User: The target is a HIT domain-containing protein from Eutetramitia: MSEHHQHGNKPGVSADHLAVNPSDTLFAKFARGELACAKVYEDDDVLCFKDINPQAPVHFLIIPKQVQLGNVHSATENDIQALGKLLYVAGLVAKQENLLDGYRLVINSGIHGQQSINYLHIHMIAGRHMKWPPG

The starting binder is a nanobody: QVQLQESGGGLVQAGGSLRLSCAGSGRTSSIAIMAWFRQAPGKEREFVSSILLEDDKTVYRDSVKGRFTIARDNAANAVYLQMNSLKPEDTAVYYCAAVDGPLMELYWGQGTQVTVSS

This is the structural model for those sequences.
């Protein structure tokens, strides 16, 4: 068993990626309309777009537009509506994309959760049978 | 690693046109987005335009819509920025940027100066 299965490793990727200010991340740029992405759903509060490197036949990312949170545990009571809106939109997207046979929502947090971008995002993974246990 | 090289900058009078090009080299096979940003002296770097390479969907900063066009160059992993009806406020160093892979970090070129005289 080797810790060096590093294919596709990119410059600038490090353990320090979680120290980047959420507003400076790539996902913040998508939320502000400052980079093109493959949009699935958008309203004033939420953006849903296709993951560039999908891990399932359906792999979407759902992000808030009005708050710049790195993770769930950095939220305050003022962020409750924004967090709830993410889950609400996940439900809308599941209906829109005909995913009601099943899907999994995942939030990766911190090093152990394998968070790669310091901007709160929900993975929506569908189109295949999900494994149990998770992770 | 991705390396980006801009070309086509220069001096032009207001109302004129320039075409910037950006070529990628190195590990370019997974580039998904190409973009242009610019930075005027004393200001922060700001978004200008981007293109999603999957389907050529484009986004523009409002102040350049209708005047600037981003599109693929004939060369693979390359884009250009056609800048028409240039104004003095378009004066800046223009940077090409690329996004690849699941880590979604921007890779930057070295910049090319565009100066629009009145």
């Amino acid at each position: 068993m080797s810790e060096h299965h590093q294919h596709g490793n990119k410059p600038g990727v490090s353990a320090d990626h979680l120290a980047v200010n959420p507003s400076d991340t790539l996902f913040a740029k998508f939320a502000r309309g400052e980079l093109a992405c493959a949009k699935v759903y958008e309203d004033d509060d939420v953006l849903c777009f296709k993951d560039i490197n999908p891990q399932a036949p359906v792999h979407f990312l759902i992000i808030p537009k009005q708050v710049q949170l790195g993770n769930v545990h950095s939220a305050t009571e003022n962020d409750i509506q924004a967090l709830g809106k993410l889950l609400y939109v996940a439900g809308l997207v599941a209906k829109q994309e005909n995913l009601l046979d099943g899907y999994r929502l995942v939030i990766n947090s911190g090093i152990h959760g394998q968070q790669s971008i310091n901007y709160l995002h929900i993975h929506m993974i569908a189109g295949r049978h999900m494994k149990w246990p998770p992770g | 690693q991705v390396q980006l090289q801009e070309s086509g900058g220069g001096l032009v009078q207001a109302g004129g046109s320039l075409r910037l090009s950006c070529a990628g080299s190195g590990r370019t096979s997974s580039i998904a987005i190409m973009a242009w940003f610019r930075q005027a002296p004393g200001k922060e770097r700001e978004f200008v335009s981007s293109i999603l390479l999957e389907d050529d969907k484009t986004v523009y900063r409002d102040s350049v819509k209708g005047r600037f066009t981003i599109a693929r160059d004939n060369a693979a992993n390359a884009v250009y920025l056609q800048m028409n009806s240039l104004k003095p406020e378009d004066t800046a160093v223009y940077y090409c940027a690329a996004v690849d892979g699941p880590l979604m970090e921007l890779y930057w070129g070295q910049g090319t100066q565009v100066t629009v005289s009145s």

Where do they meet?

Reply: Numbering each chain sequentially, not by an antibody scheme, the binder's CDR2 follows target loop residues Leu35 to Ala38. CDR1 and CDR3 cover the target's helical Leu26, Phe27, Lys29 and Phe30, plus its Ile52 and Asn53. All structures and effects on binding are computed, not measured.

User: What about methionine in place of the binder's Ala32 and glutamine in place of its Glu105?

Reply: The originals touch target Ile52 and Gly12, respectively. The modelled interface deteriorates sharply. Methionine keeps its contact while glutamine's fades, which hardly explains so large a loss.

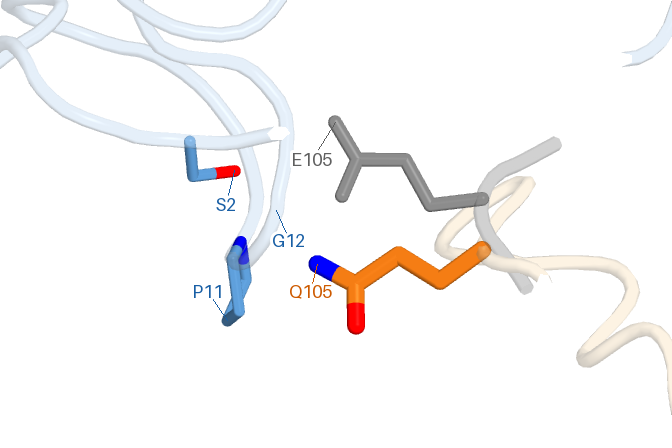
Glutamine (orange) in place of Glu105 (gray), with target Ser2, Pro11 and Gly12 (blue). In every panel, a dashed line is a polar contact in that particular model; the text goes by what most predictions agree on, which may be fewer bonds.

User: Tyrosine in place of Ile33, threonine in place of Val99 and tyrosine in place of Leu106?

Reply: These positions meet target Phe30, Leu26 and Lys29. A large loss is predicted, with no reliable pose. Added bulk or polarity may disrupt the packing.

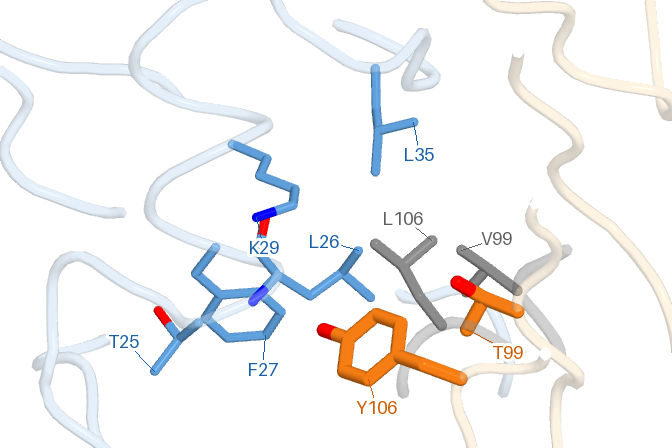
Binder Tyr106 and Thr99 overlaid on the earlier pose, with target Leu26 and Lys29.

User: Tyrosine in place of Ser50, and methionine in place of both Leu52 and Leu103?

Reply: Ser50 touches target Leu35 and hydrogen-bonds to the target's Ala36 backbone, Leu52 meets target Cys37 and Ala38, and Leu103 has no steady partner. The modelled interface deteriorates greatly, leaving the binder's placement uncertain. Tyrosine may be too large here.

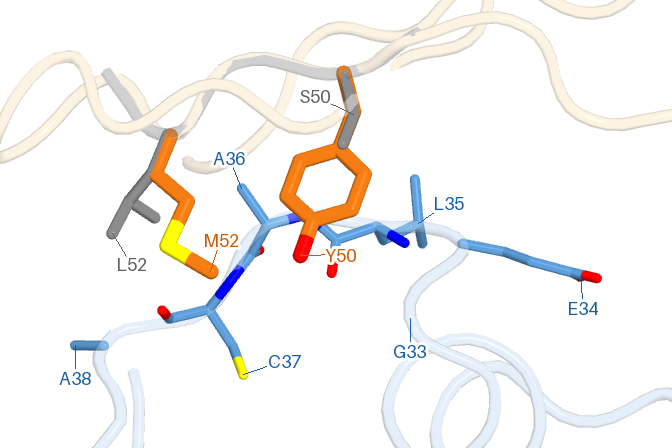
Binder Tyr50 and Met52 overlaid on the earlier pose, with target Gly33 to Ala38.

User: Alanine in place of Val99?

Reply: Valine rests against target Leu26. This is a predicted loss. Alanine still reaches that leucine but probably buries less of it.

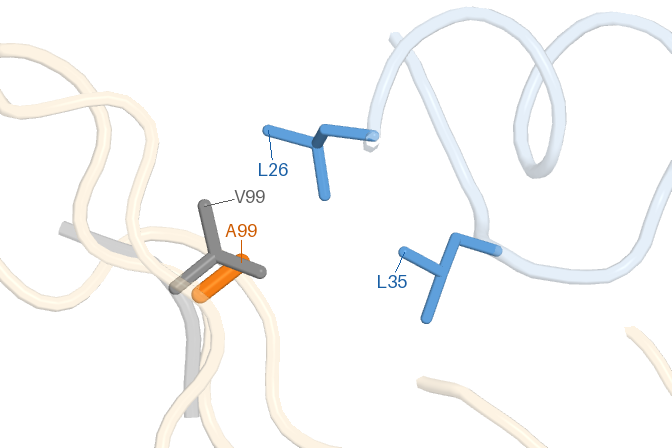
Alanine in place of Val99, with target Leu26 and Leu35.

User: Valine in place of Ile33, histidine in place of Leu52 and asparagine in place of Asp100?

Reply: Ile33 covers target Phe30, Leu52 covers target Cys37 and Ala38, and Asp100 lacks a stable contact. The predicted loss is large. No dependable pose emerges, perhaps because two hydrophobic contacts weaken together.

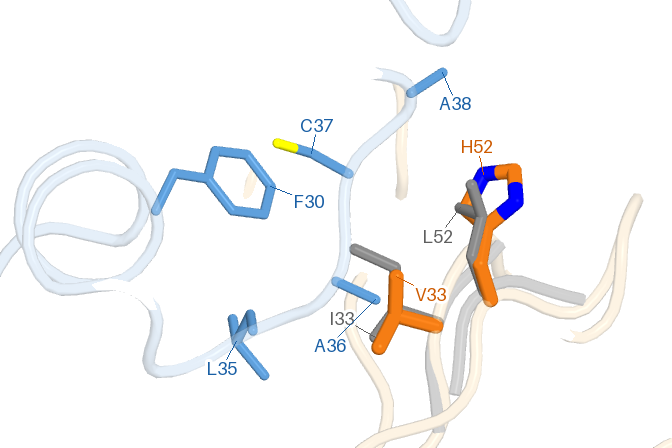
Binder His52 and Val33 overlaid on the earlier pose, with target Phe30 and Cys37.

User: Proline in place of Ala32, phenylalanine in place of Leu52 and methionine in place of Leu106?

Reply: Ala32 touches target Ile52, Leu52 target Cys37 and Ala38, and Leu106 target Lys29. The modelled interface deteriorates. Proline keeps its partner, phenylalanine trades target Cys37 for Ala36, and methionine adds target Leu35. Binder Lys57 now approaches target Lys39, so repulsion may contribute.

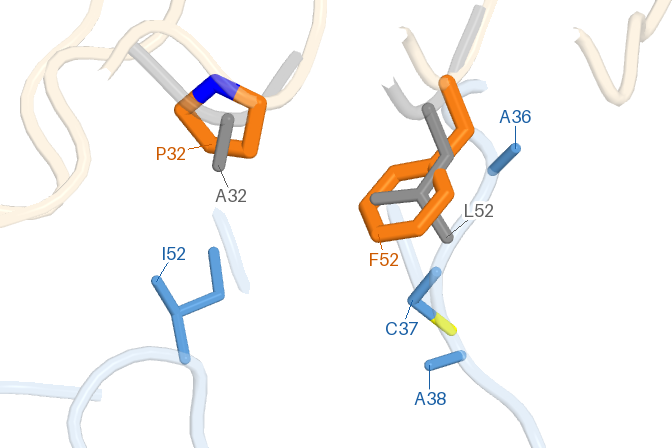
New binder residues Phe52 and Pro32, with target Ala36 to Ala38 and Ile52.

User: Alanine in place of Ile33, aspartate in place of Leu106 and histidine in place of Tyr107?

Reply: The originals lie against target Phe30, Lys29 and Pro11. A heavy predicted loss follows, without a trustworthy pose. Lost nonpolar surface is a plausible cause.

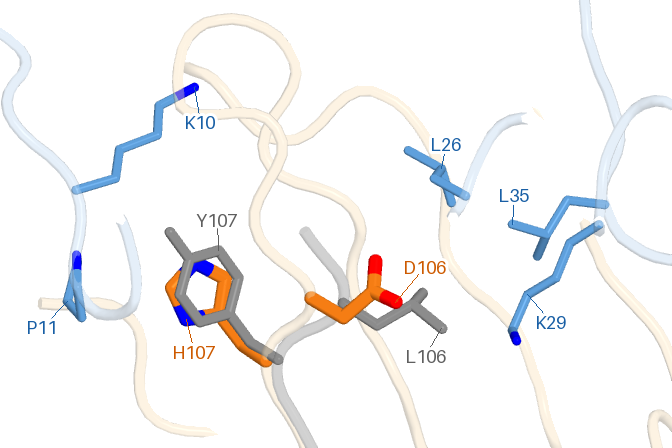
Binder Asp106 and His107 overlaid on the earlier pose, with target Pro11 and Lys29.

User: Leucine in place of Tyr107?

Reply: Tyrosine leans on target Pro11. The modelled interface improves, and this variant becomes the best design so far. Leucine has no steady target contact, so the contacts leave the gain unexplained.

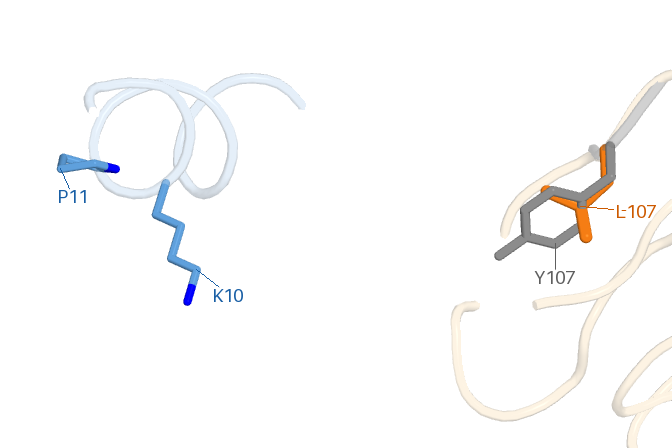
Leucine in place of Tyr107, with target Lys10 and Pro11.

User: On that design, asparagine in place of Gly101 and alanine in place of Pro102?

Reply: Glycine's backbone hydrogen-bonds to target Asn53, which proline grazes. The result is a large predicted loss. Asparagine touches target Ile52 and Asn53 without that bond, and alanine has no lasting contact. Losing the bond or proline's rigidity could be responsible.

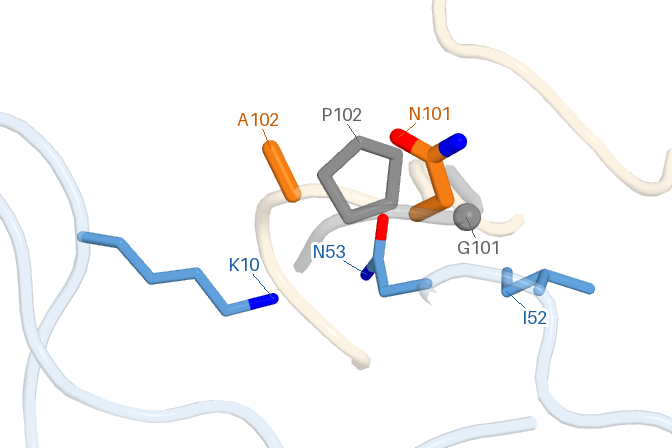
New binder residues Asn101 and Ala102, with target Ile52 and Asn53.

User: Asparagine in place of both Ser50 and Leu106, with isoleucine in place of Leu52?

Reply: Ser50 and Leu52 line target Leu35 to Ala38, and Leu106 meets target Lys29. The modelled interface deteriorates severely, and the pose is uncertain. Asparagine may mimic neither serine's compact hydrogen bonding nor leucine's packing.

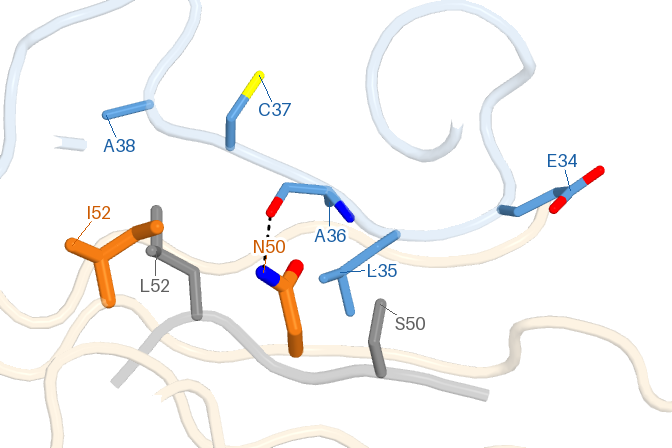
New binder residues Ile52 and Asn50, with target Glu34 to Ala38.

User: Threonine in place of both Ser50 and Leu52, with phenylalanine in place of Leu106?

Reply: The originals hold that same loop and target Lys29. The predicted loss is again large, with no settled pose. Branching near the backbone, or the added ring, may fit poorly.

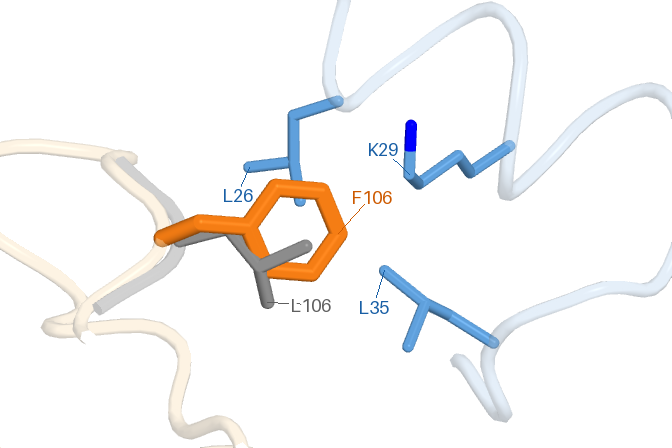
Binder Phe106 overlaid on the earlier pose, with target Leu26, Lys29 and Leu35.

User: Glycine in place of Asp55 and alanine in place of Gly101?

Reply: Asp55 has no regular partner, while Gly101 bonds to target Asn53. This is a predicted gain, and both substitutions carry forward. Alanine keeps the backbone bond and adds packing against target Ile52, while Gly55 stays unengaged. Binder Ile33 also reaches target Leu35, Leu106 reaches target Leu26, and Ser50 bonds to the target's Glu34 backbone. The new methyl may seat the binder better, though neither substitution is tested alone.

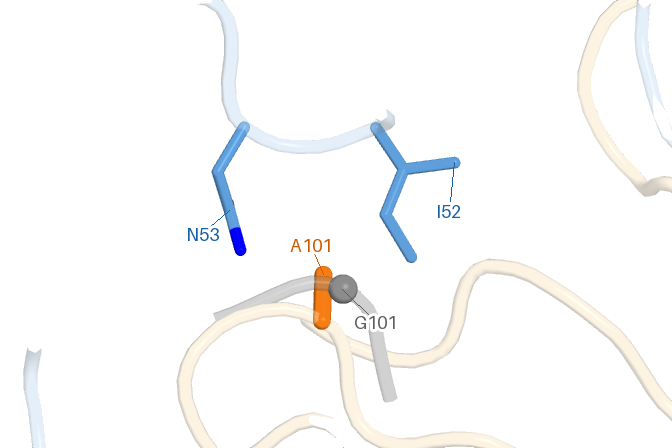
Alanine in place of Gly101, with target Ile52 and Asn53.

User: Tyrosine in place of Ser50, by itself?

Reply: Serine now bonds to the target backbone at Glu34 and Ala36. The modelled interface deteriorates drastically, with no credible placement. The ring probably crowds the loop and breaks both bonds.

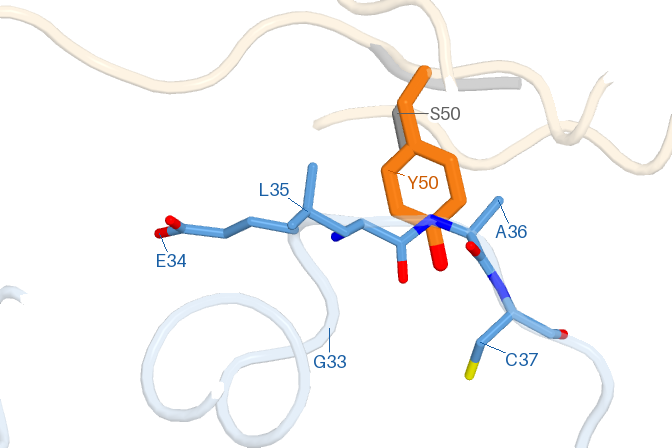
Binder Tyr50 overlaid on the earlier pose, with target Gly33 to Cys37.

User: Proline in place of Ser50, leucine in place of Ile51 and isoleucine in place of Leu52?

Reply: Ser50 makes those two bonds, Ile51 brushes target Ala36, and Leu52 covers target Ala36 to Ala38. A large loss is predicted. The pose is unresolved, possibly because proline lacks serine's hydroxyl and distorts the strand.

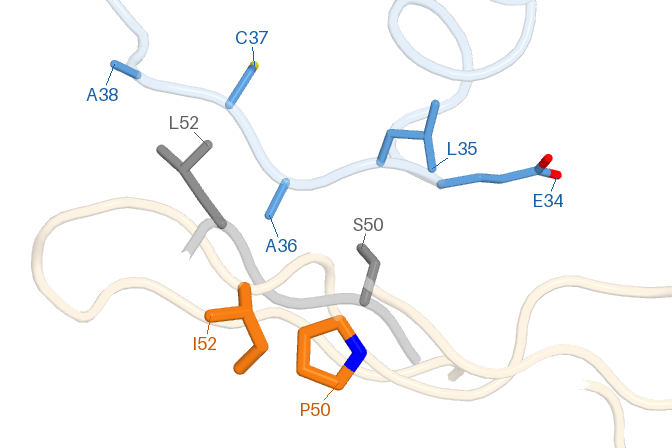
Binder Ile52 and Pro50 overlaid on the earlier pose, with target Glu34 to Ala38.

User: Phenylalanine in place of Ile33?

Reply: Isoleucine nestles against target Phe30 and Leu35. The predicted loss is steep, and the binder cannot be placed reliably. The space seems too tight for a rigid ring.

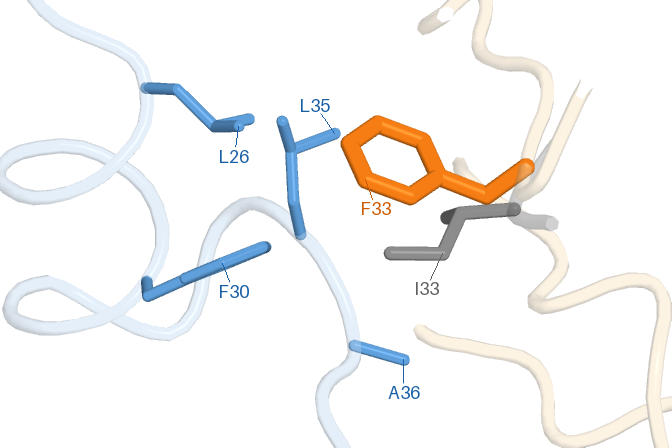
Binder Phe33 overlaid on the earlier pose, with target Phe30 and Leu35.

User: Leucine in place of Ile31, isoleucine in place of Lys57 and lysine in place of Glu105?

Reply: Ile31 has no consistent contact, Lys57 skims target Ala36, Cys37 and Lys39, and Glu105 grazes target Leu26. The modelled interface improves, and all three substitutions stay. Ile57 settles against target Ala38, while the other two gain no contacts. Nonpolar packing and less positive charge near target Lys39 may help, though no variant isolates this.

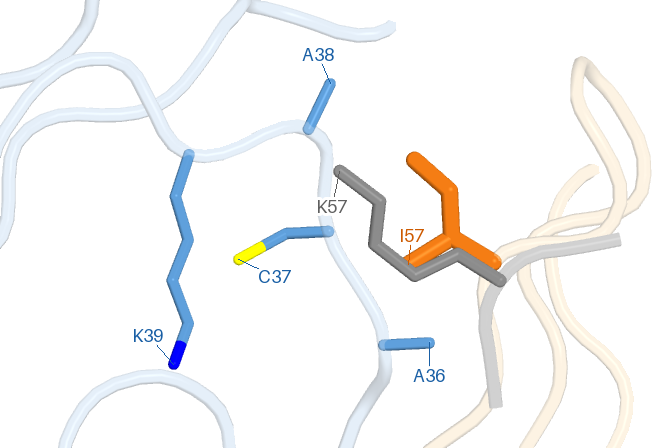
Isoleucine in place of Lys57, with target Ala36 to Lys39.

User: Which design is best overall?

Reply: The one carrying Leu31, Gly55, Ile57, Ala101, Lys105 and Leu107, a large predicted gain over the start with a confidently modelled interface: QVQLQESGGGLVQAGGSLRLSCAGSGRTSSLAIMAWFRQAPGKEREFVSSILLEGDITVYRDSVKGRFTIARDNAANAVYLQMNSLKPEDTAVYYCAAVDAPLMKLLWGQGTQVTVSS

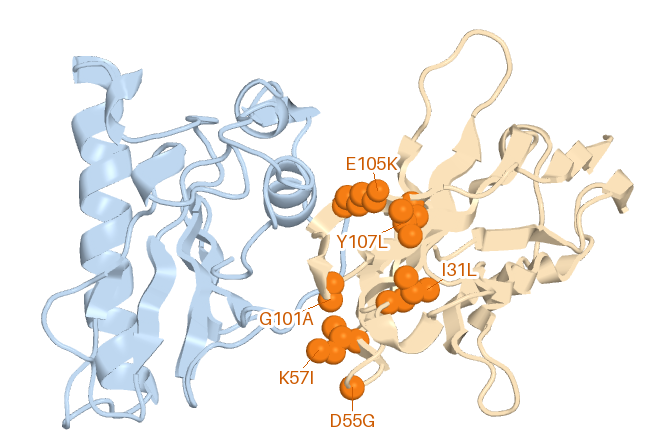
The final complex, with the target pale blue, the binder pale orange and substituted side chains as orange spheres.

User: What does this target want from a binder?

Reply: The predictions favor closely fitted aliphatic side chains around a few hydrogen bonds. Along the target's Glu34 to Ala38 loop, small, polar binder Ser50 bonds to the backbone, while Phe47, Leu52, Ile57 and Val59 supply packing. Binder Ile33, Val99, Met104 and Leu106 cover the target helix. The binder's small Ala32 and Ala101 meet target Ile52, with Ala101 preserving the backbone bond to target Asn53.

Single substitutions argue against aromatic bulk at binder positions 33 and 50, and against shrinking Val99. Replacing binder Leu52 or Leu106, or putting asparagine at 101, also looks unfavorable, but that evidence comes only from combined substitutions.